# Mutations in a minibinder against dihydroneopterin aldolase

The target was dihydroneopterin aldolase from Parasutterella.

Target sequence: MVFDNLMFSGQLRKVIIKNYIAQAQIGVYEHEKNKVQKVRFNVDLYVRKAPGIPREFSEVYNYDLVPQVIEKTIARGHFDLQETLIGEIARELLKDQEVAALRIRSEKLEVYPNAESAGIEEFFVQDDSQRPKEC

Starting binder sequence: GKLTEEEAEERIEELTEEFTDYAIASFIFSRDVRARMRRAREAGDEAALRAAQRRLREIQESFRRQLRLFFELLEEIRRRAAQ

Predicted structure:
Amino acid sequence: MVFDNLMFSGQLRKVIIKNYIAQAQIGVYEHEKNKVQKVRFNVDLYVRKAPGIPREFSEVYNYDLVPQVIEKTIARGHFDLQETLIGEIARELLKDQEVAALRIRSEKLEVYPNAESAGIEEFFVQDDSQRPKEC
Amino acid sequence: GKLTEEEAEERIEELTEEFTDYAIASFIFSRDVRARMRRAREAGDEAALRAAQRRLREIQESFRRQLRLFFELLEEIRRRAAQ
């Protein structure tokens, strides 16, 4: 790694799901209702970890959960906004307190003939485990 | 050496991704330290407060150094592509 990240890298692991394509009912326009579109997802999770080399499966994040949450969320039905869809996916993934932050990119692949995709990307952070009390 | 335009673009993307990972980690740990500062203040624990303040300054100084390094490396890549 080019950047001096030794203090941080000993406490976080990046978990990657790259270019996961799913069929989703998504979009605000009438021509998008009652049909599916190809949507490409890219997810990075920044997961808290213990120091050292893990030896057991129970010590690491199960990345199979990411496609499972994507598919479960899509199965709820039609979403008007990509923002809502990725927000719901993020909410589910953040139920795991060991996930400190995540990035989700969602791209419709079939919107424009002259563009590869149209989509959004958002960072989500874990809730502060100790909320400040109201003054 | 020289870099083609395509090689320079690829290196910039890789460098940017590495810096983004560092920046996210820096944000997470800064937030952790700020939470420790709040708890130390509420408990009246001056030693813990001073320790957390020192840690926050270390994180901030590290970020400034790494941000400067990031821009220096971007400039070098662009220079090598312009040869």

All structures and binding effects described here come from computation rather than measurement.

## I12R+S62N+Q66N+F70Y

Predicted affinity was higher with I12R+S62N+Q66N+F70Y than in the starting design. On the binder's second helix, Ser62 had only grazed target Asp4, whereas Asn62 hydrogen-bonded to its backbone and rested against target Met7. Binder Asn66 retained the glutamine's bond to that backbone and, like Tyr70, stayed against target Phe3. Binder Arg55 gained a bond to the target's Met7 backbone, while position 12 had no lasting contact. The added backbone bonds may explain the gain, although no mutation was isolated. All four were carried forward.

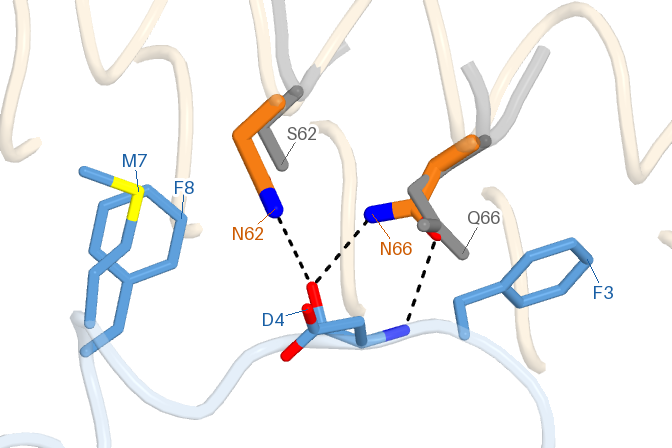
Q66N and S62N near target Phe3, Asp4 and Met7, with old side chains in gray, new ones in orange and target residues in blue. These views use one predicted model apiece and draw its polar contacts as dashes; only those that persist from model to model count as bonds in the text.

## R31Q+D32V

Computed binding went down sharply when R31Q+D32V was added to the best design so far. On the binder's first helix, Arg31 had hydrogen-bonded to the backbone of target Gln126, and Asp32 had formed a salt bridge with target Arg48. Neither replacement held a contact, probably because glutamine has less reach than arginine and valine has no charge to pair.

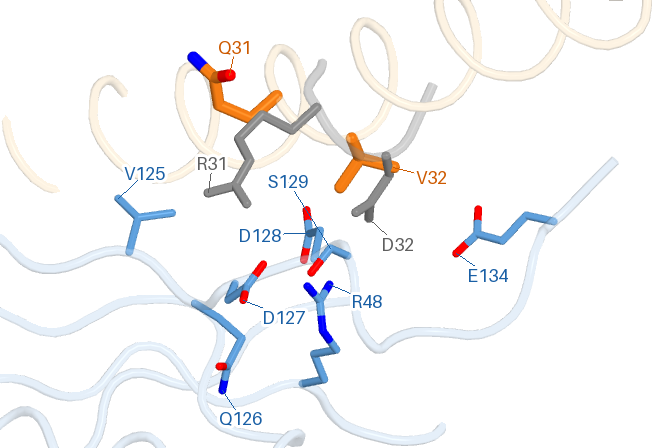
R31Q and D32V beside target Arg48, Gln126 and Asp128.

## E18W+F29H+E58G+L69A

The candidate E18W+F29H+E58G+L69A was computed to be strongly unfavorable. Binder Trp18 lacked the glutamate's bond to the target's Val2 backbone. Binder His29 hydrogen-bonded to target Gln11 and met Leu6, but gave up the phenylalanine's packing against target Phe8 and Leu12. The binder's small Ala69 scarcely reached target Phe3, and Gly58 lost a marginal contact with target Met7. The whole binder also shifted, so the cost could not be assigned to one position.

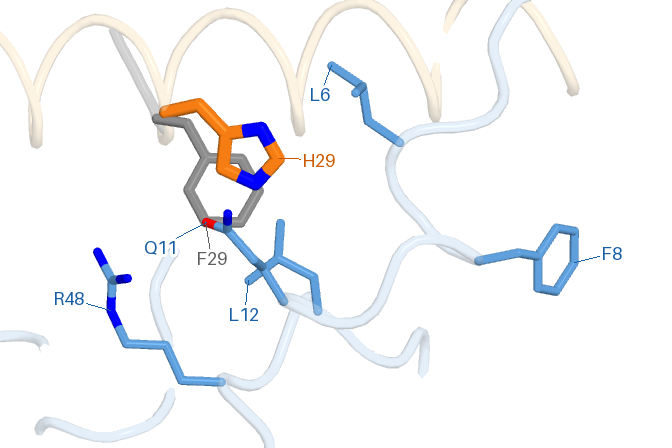
F29H among target Leu6, Phe8, Gln11 and Leu12.

## L15A+R36P+R39F+N62T

With L15A+R36P+R39F+N62T, predicted affinity was lower. Binder Thr62 lost the asparagine's contacts with the target's Asp4 backbone and Met7, Ala15 no longer reached target Phe3, and Phe39 lost a faint contact with target Arg131. Binder position 36 had no persistent partner before or after, but proline lacks a backbone hydrogen-bond donor and may have strained the helix.

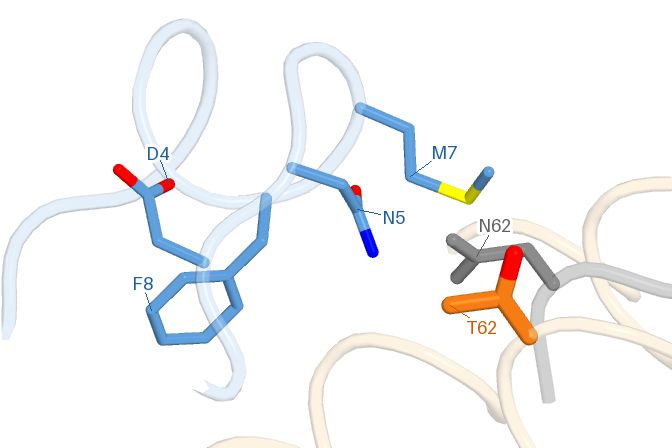
N62T next to target Asp4 and Met7.

## N66W+Y70K

N66W+Y70K gave a much lower predicted affinity. Binder Trp66 still lay against target Phe3 but lost the asparagine's bond to the target's Asp4 backbone. Unlike the tyrosine, binder Lys70 did not hold onto Phe3, and binder Leu15 lost that contact too. An aromatic ring is well accommodated by nonpolar neighbors, so uncovering it plausibly compounded the missing bond.

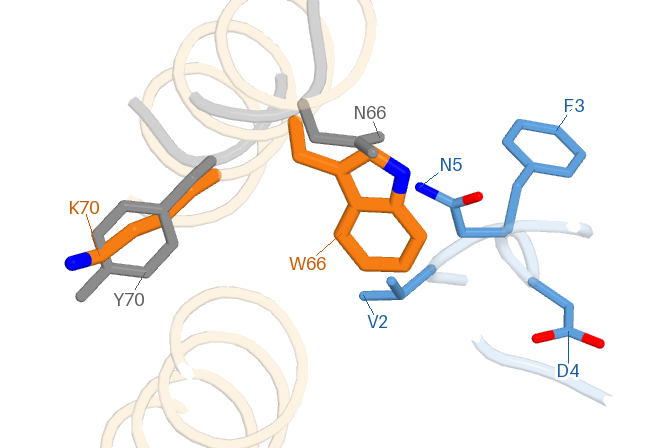
N66W and Y70K around target Phe3 and Asp4.

## D21V+I24W+F27Y+D32W

Computed binding went down steeply with D21V+I24W+F27Y+D32W. In the best design so far, binder Asp21 paired with target Lys14 and hydrogen-bonded to Tyr46, while binder Asp32 paired with target Arg48. Between them, binder Ile24 covered target Tyr46 and Phe123, and binder Phe27 covered target Val125. The candidate could not be placed reliably, leaving its contacts unknown. Removing charges while adding bulk against the target's strands may have spoiled the fit.

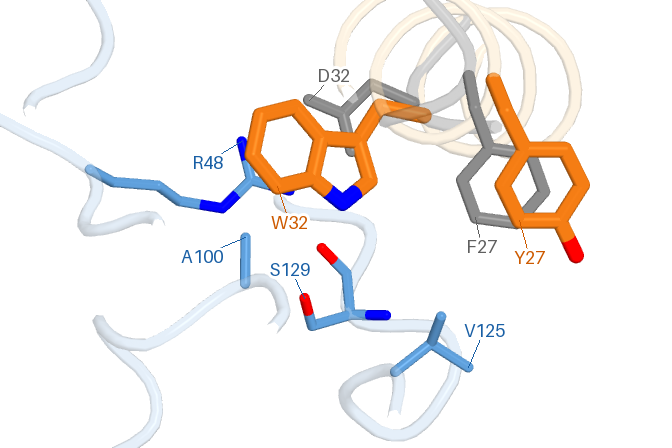
D32W and F27Y overlaid on the earlier design's pose, near target Arg48, Ala100 and Val125.

## L15I+L69H

Predicted affinity was essentially unchanged by L15I+L69H, and the pair was not kept. Binder Ile15 only brushed target Phe3, which the leucine had packed against, but binder His69 preserved its contact with that ring and Leu73 joined in. This edge of the cluster apparently tolerated some rearrangement.

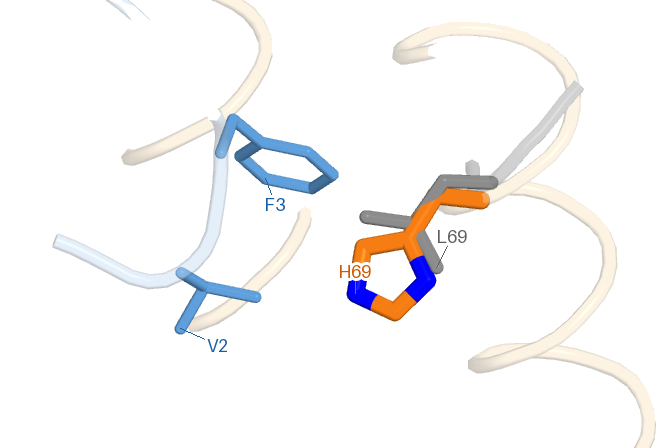
L69H beside target Val2 and Phe3.

## L15M+F19V

The pair L15M+F19V was computed to be unfavorable. Binder Val19 still touched target Phe3, but binder Met15 hardly did and Tyr22 lost contact with it. Binder Asn62 also lost its backbone bond to target Asp4. Since a weakened contact at position 15 had just been tolerated, the smaller surface of valine may have mattered, although the mutations were not separated.

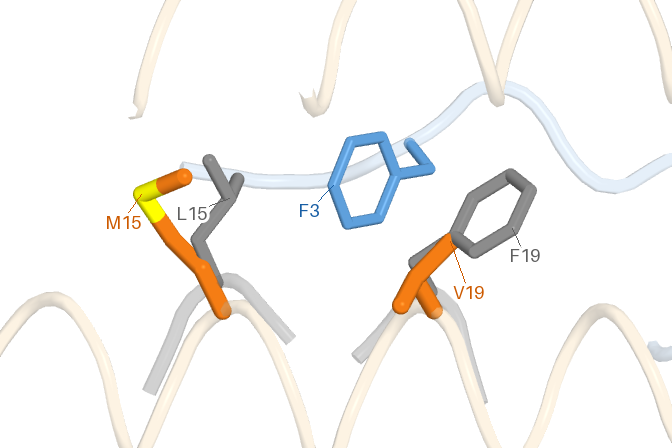
F19V and L15M around target Phe3.

## F19L+R38H+N62Q+L69M

For F19L+R38H+N62Q+L69M, computed binding went down. Binder Leu19 and Met69 maintained nonpolar contact with target Phe3, and the clearer losses were polar. Binder His38 lacked the arginine's salt bridge to target Asp128, while binder Gln62, a methylene longer than asparagine, leaned on target Asp4 without bonding to its backbone. That bond seemed to depend on side-chain length as well as an amide group.

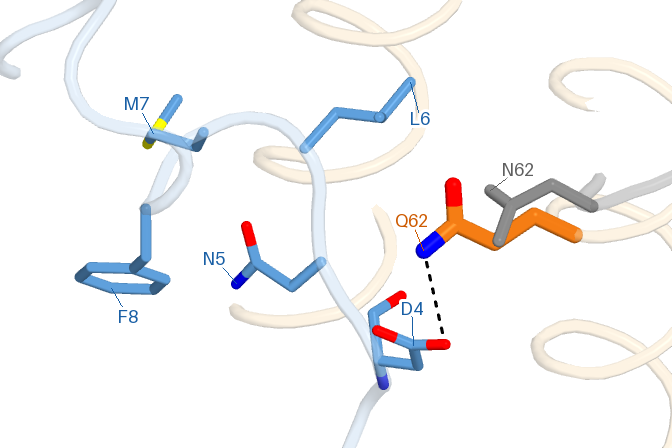
N62Q near target Asp4, Asn5 and Met7.

## A25H+F29V

A25H+F29V lowered predicted affinity. Binder Phe29 had spanned target Phe8, Gln11 and Leu12, whereas valine reached only Phe8. At binder position 25, histidine met target Leu12 in place of the alanine's contact with Phe8. Farther away, binder Glu17 switched its salt bridge from target Lys14 to Arg103 and approached the like-charged Asp44. Redistributing bulk may have unsettled the helix's fit.

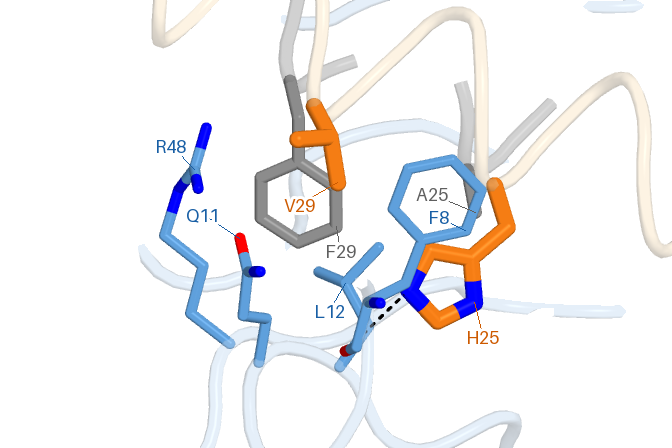
F29V and A25H facing target Phe8, Gln11 and Leu12.

## F29L+R39Q

The mutations F29L+R39Q were computed to be unfavorable. Binder Leu29 retained target Phe8 and Gln11 and added Met7, but lost Leu12. Binder position 39 merely traded a glancing contact with target Arg131 for one with Glu134. Like histidine and valine before it, leucine at position 29 failed to reach target Leu12, suggesting that the phenyl ring's shape mattered beyond its hydrophobicity.

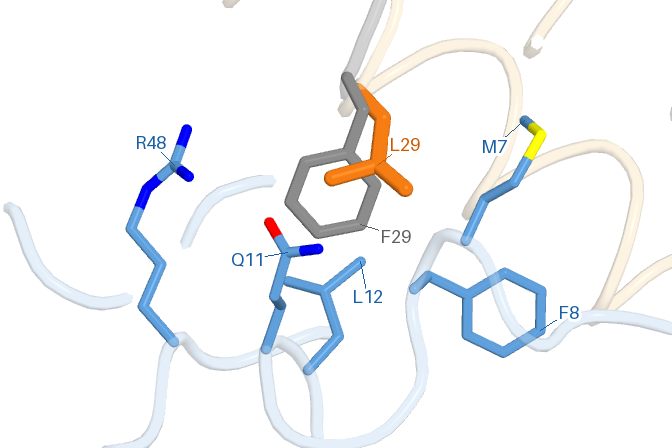
F29L among target Met7, Phe8, Gln11 and Leu12.

## E18F+R55K

Predicted affinity was far lower with E18F+R55K. Binder Phe18 stayed against target Met1 and Phe3, but its ring could not replace the glutamate's hydrogen bond to the Val2 backbone. Binder Lys55 conserved the arginine's charge yet lost the backbone bond and most of the contact with target Met7. Both changes pointed to a role for polar anchors along the target's N-terminal backbone.

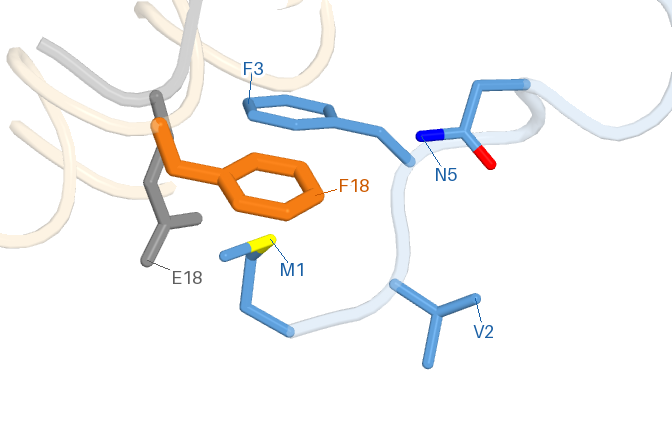
E18F alongside target Met1, Val2 and Phe3.

## Y22K+S26Y

Computed binding went down with Y22K+S26Y. Binder Tyr22 had contacted target Phe3, Asn5 and Phe8, and lysine kept Phe3 and Asn5 only. Binder Ser26 had also sat against Phe8, but the much larger tyrosine found no stable partner. The loss of packing around this target ring offered a likely explanation, along with the loss of binder Asn62's backbone bond to target Asp4.

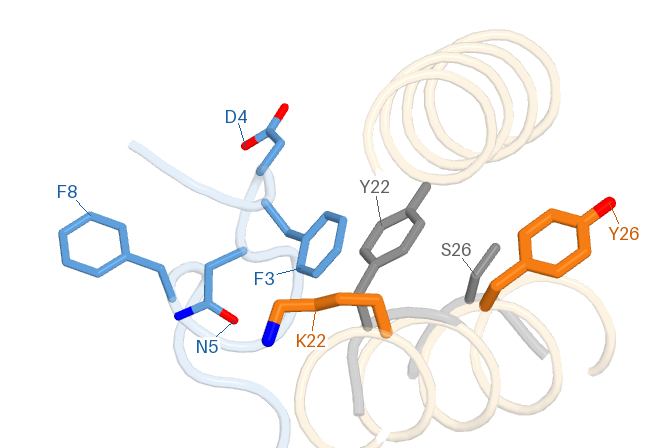
Y22K and S26Y near target Phe3, Asn5 and Phe8.

## S26D+N66V

The candidate S26D+N66V had lower predicted affinity. Binder Asp26 lost the serine's contact with target Phe8, perhaps because a carboxylate is poorly suited to a nonpolar ring. Binder Val66 remained against target Phe3 but had no polar group to bond with the Asp4 backbone. Binder Arg55 also disengaged from target Met7.

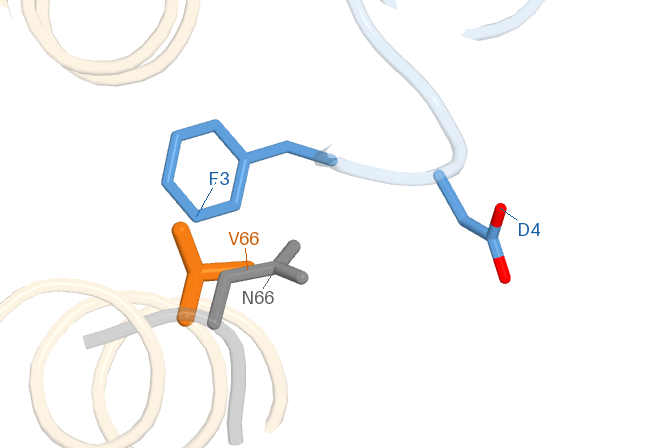
N66V beside target Phe3 and Asp4.

## E17Y+I28V+R31L+N66D

Together, E17Y+I28V+R31L+N66D were computed to be unfavorable. Binder Tyr17 replaced a salt bridge to target Lys14 with a hydrogen bond and packing, and the shorter Val28 kept target Ala100 but lost Leu12. Binder Leu31 exchanged the bond to target Gln126 for packing against Val125 and Arg131. Binder Asp66 lost the backbone bond to target Asp4, possibly because aspartate lacks the amide's donor. The new packing apparently did not offset these losses.

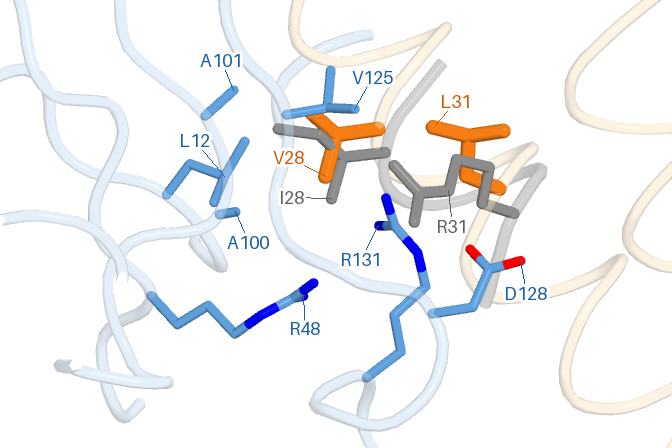
I28V and R31L near target Leu12, Ala100, Val125 and Arg131.

## F19W+Y22K

With F19W+Y22K, computed binding went down. Binder Trp19 preserved contact with target Phe3, and binder Lys22 gained a hydrogen bond to target Asn5 but again lost Phe8. Binder Glu18 and Arg55 also lost their bonds to the target backbone. Both candidates containing Y22K fell behind, consistent with a preference for tyrosine, though neither tested it alone.

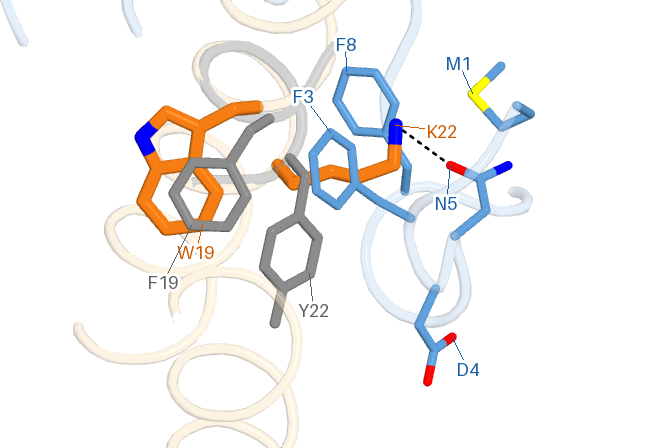
Y22K and F19W around target Phe3, Asn5 and Phe8.

## A35L+R39W

Computed binding went up with A35L+R39W. Binder Arg39 had only skimmed target Arg131, whereas tryptophan lay against Pro132, Lys133 and Glu134 in the target's C-terminal loop. Binder Glu42 also gained a salt bridge to target Lys133, although binder Asp32 came near the like-charged target Asp128. Binder Leu35, like the alanine, made only slight contact. The broad indole surface seemed the likelier contributor but was not isolated, and both mutations were carried forward.

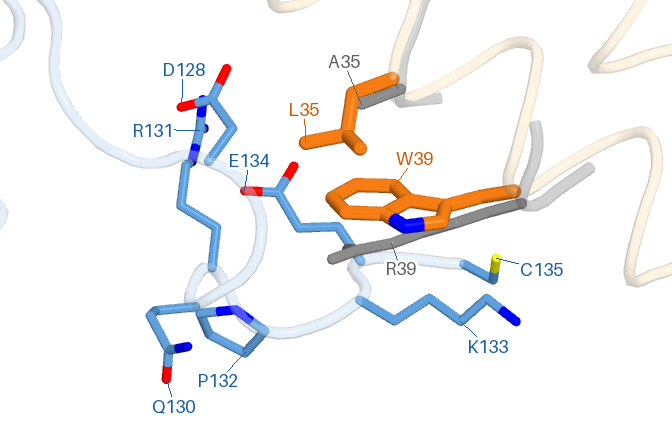
R39W and A35L beside target Arg131, Pro132, Lys133 and Glu134.

## F29I+D32H+E42S+I59E

Relative to the new best design so far, F29I+D32H+E42S+I59E had much lower predicted affinity. Binder His32 lost the aspartate's salt bridges to target Arg48 and Arg131, and binder Ser42 lost the bridge to target Lys133. Binder Ile29 gave up target Phe8 and Leu12, while the charged Glu59 kept target Met7 but not Phe8. Charge pairing and nonpolar packing probably suffered together.

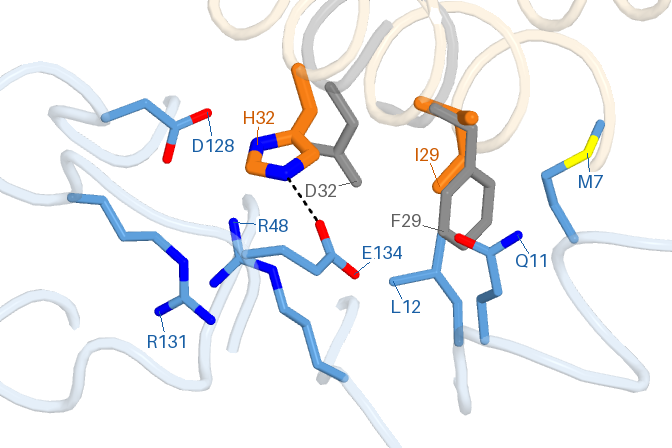
F29I and D32H near target Gln11, Leu12, Arg48 and Arg131.

## The final design and what the target favors

The best design overall carried I12R+A35L+R39W+S62N+Q66N+F70Y, and its predicted affinity was far higher than that of the starting design, with a confidently modelled interface.

Final binder sequence: GKLTEEEAEERREELTEEFTDYAIASFIFSRDVRLRMRWAREAGDEAALRAAQRRLREIQENFRRNLRLYFELLEEIRRRAAQ

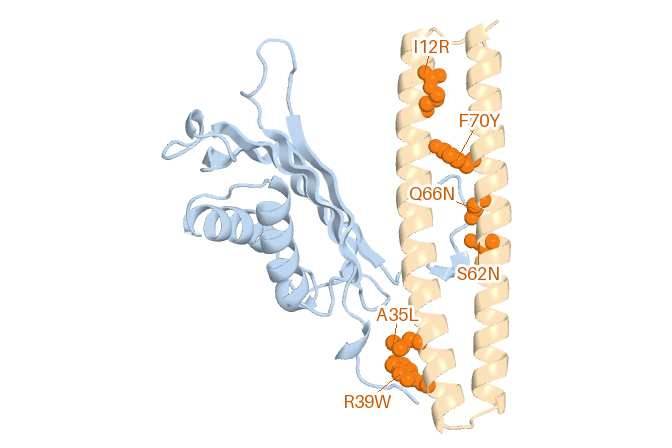
The final complex, with the target in pale blue, the binder in pale orange and side chains that differ from the start as orange spheres.

The predictions favored a binder that held the target's N-terminal segment by both its rings and its backbone. Nonpolar or aromatic side chains at binder positions 15, 19, 22, 69 and 70 surrounded target Phe3, with some latitude at 15 and 69. Binder Tyr22, Phe29, Ile59 and the small Ser26 enclosed target Phe8. Binder Glu18, Arg55, Asn62 and Asn66 supplied polar groups of suitable length to bond with the backbone of target Val2, Asp4 and Met7.

Along the target's strands, the predictions favored hydrophobic binder residues at 24, 27 and 28, flanked by acids at 17, 21 and 32 for target Lys14 and Arg48. Toward the target's C-terminus, they favored binder Arg31 for the Gln126 backbone, and Trp39 and Glu42 against the terminal loop.

The changes to avoid, inferred from combined mutations, were trading backbone bonds or salt bridges for packing alone, replacing binder Phe29 with a smaller residue, and placing charges beside target Phe8.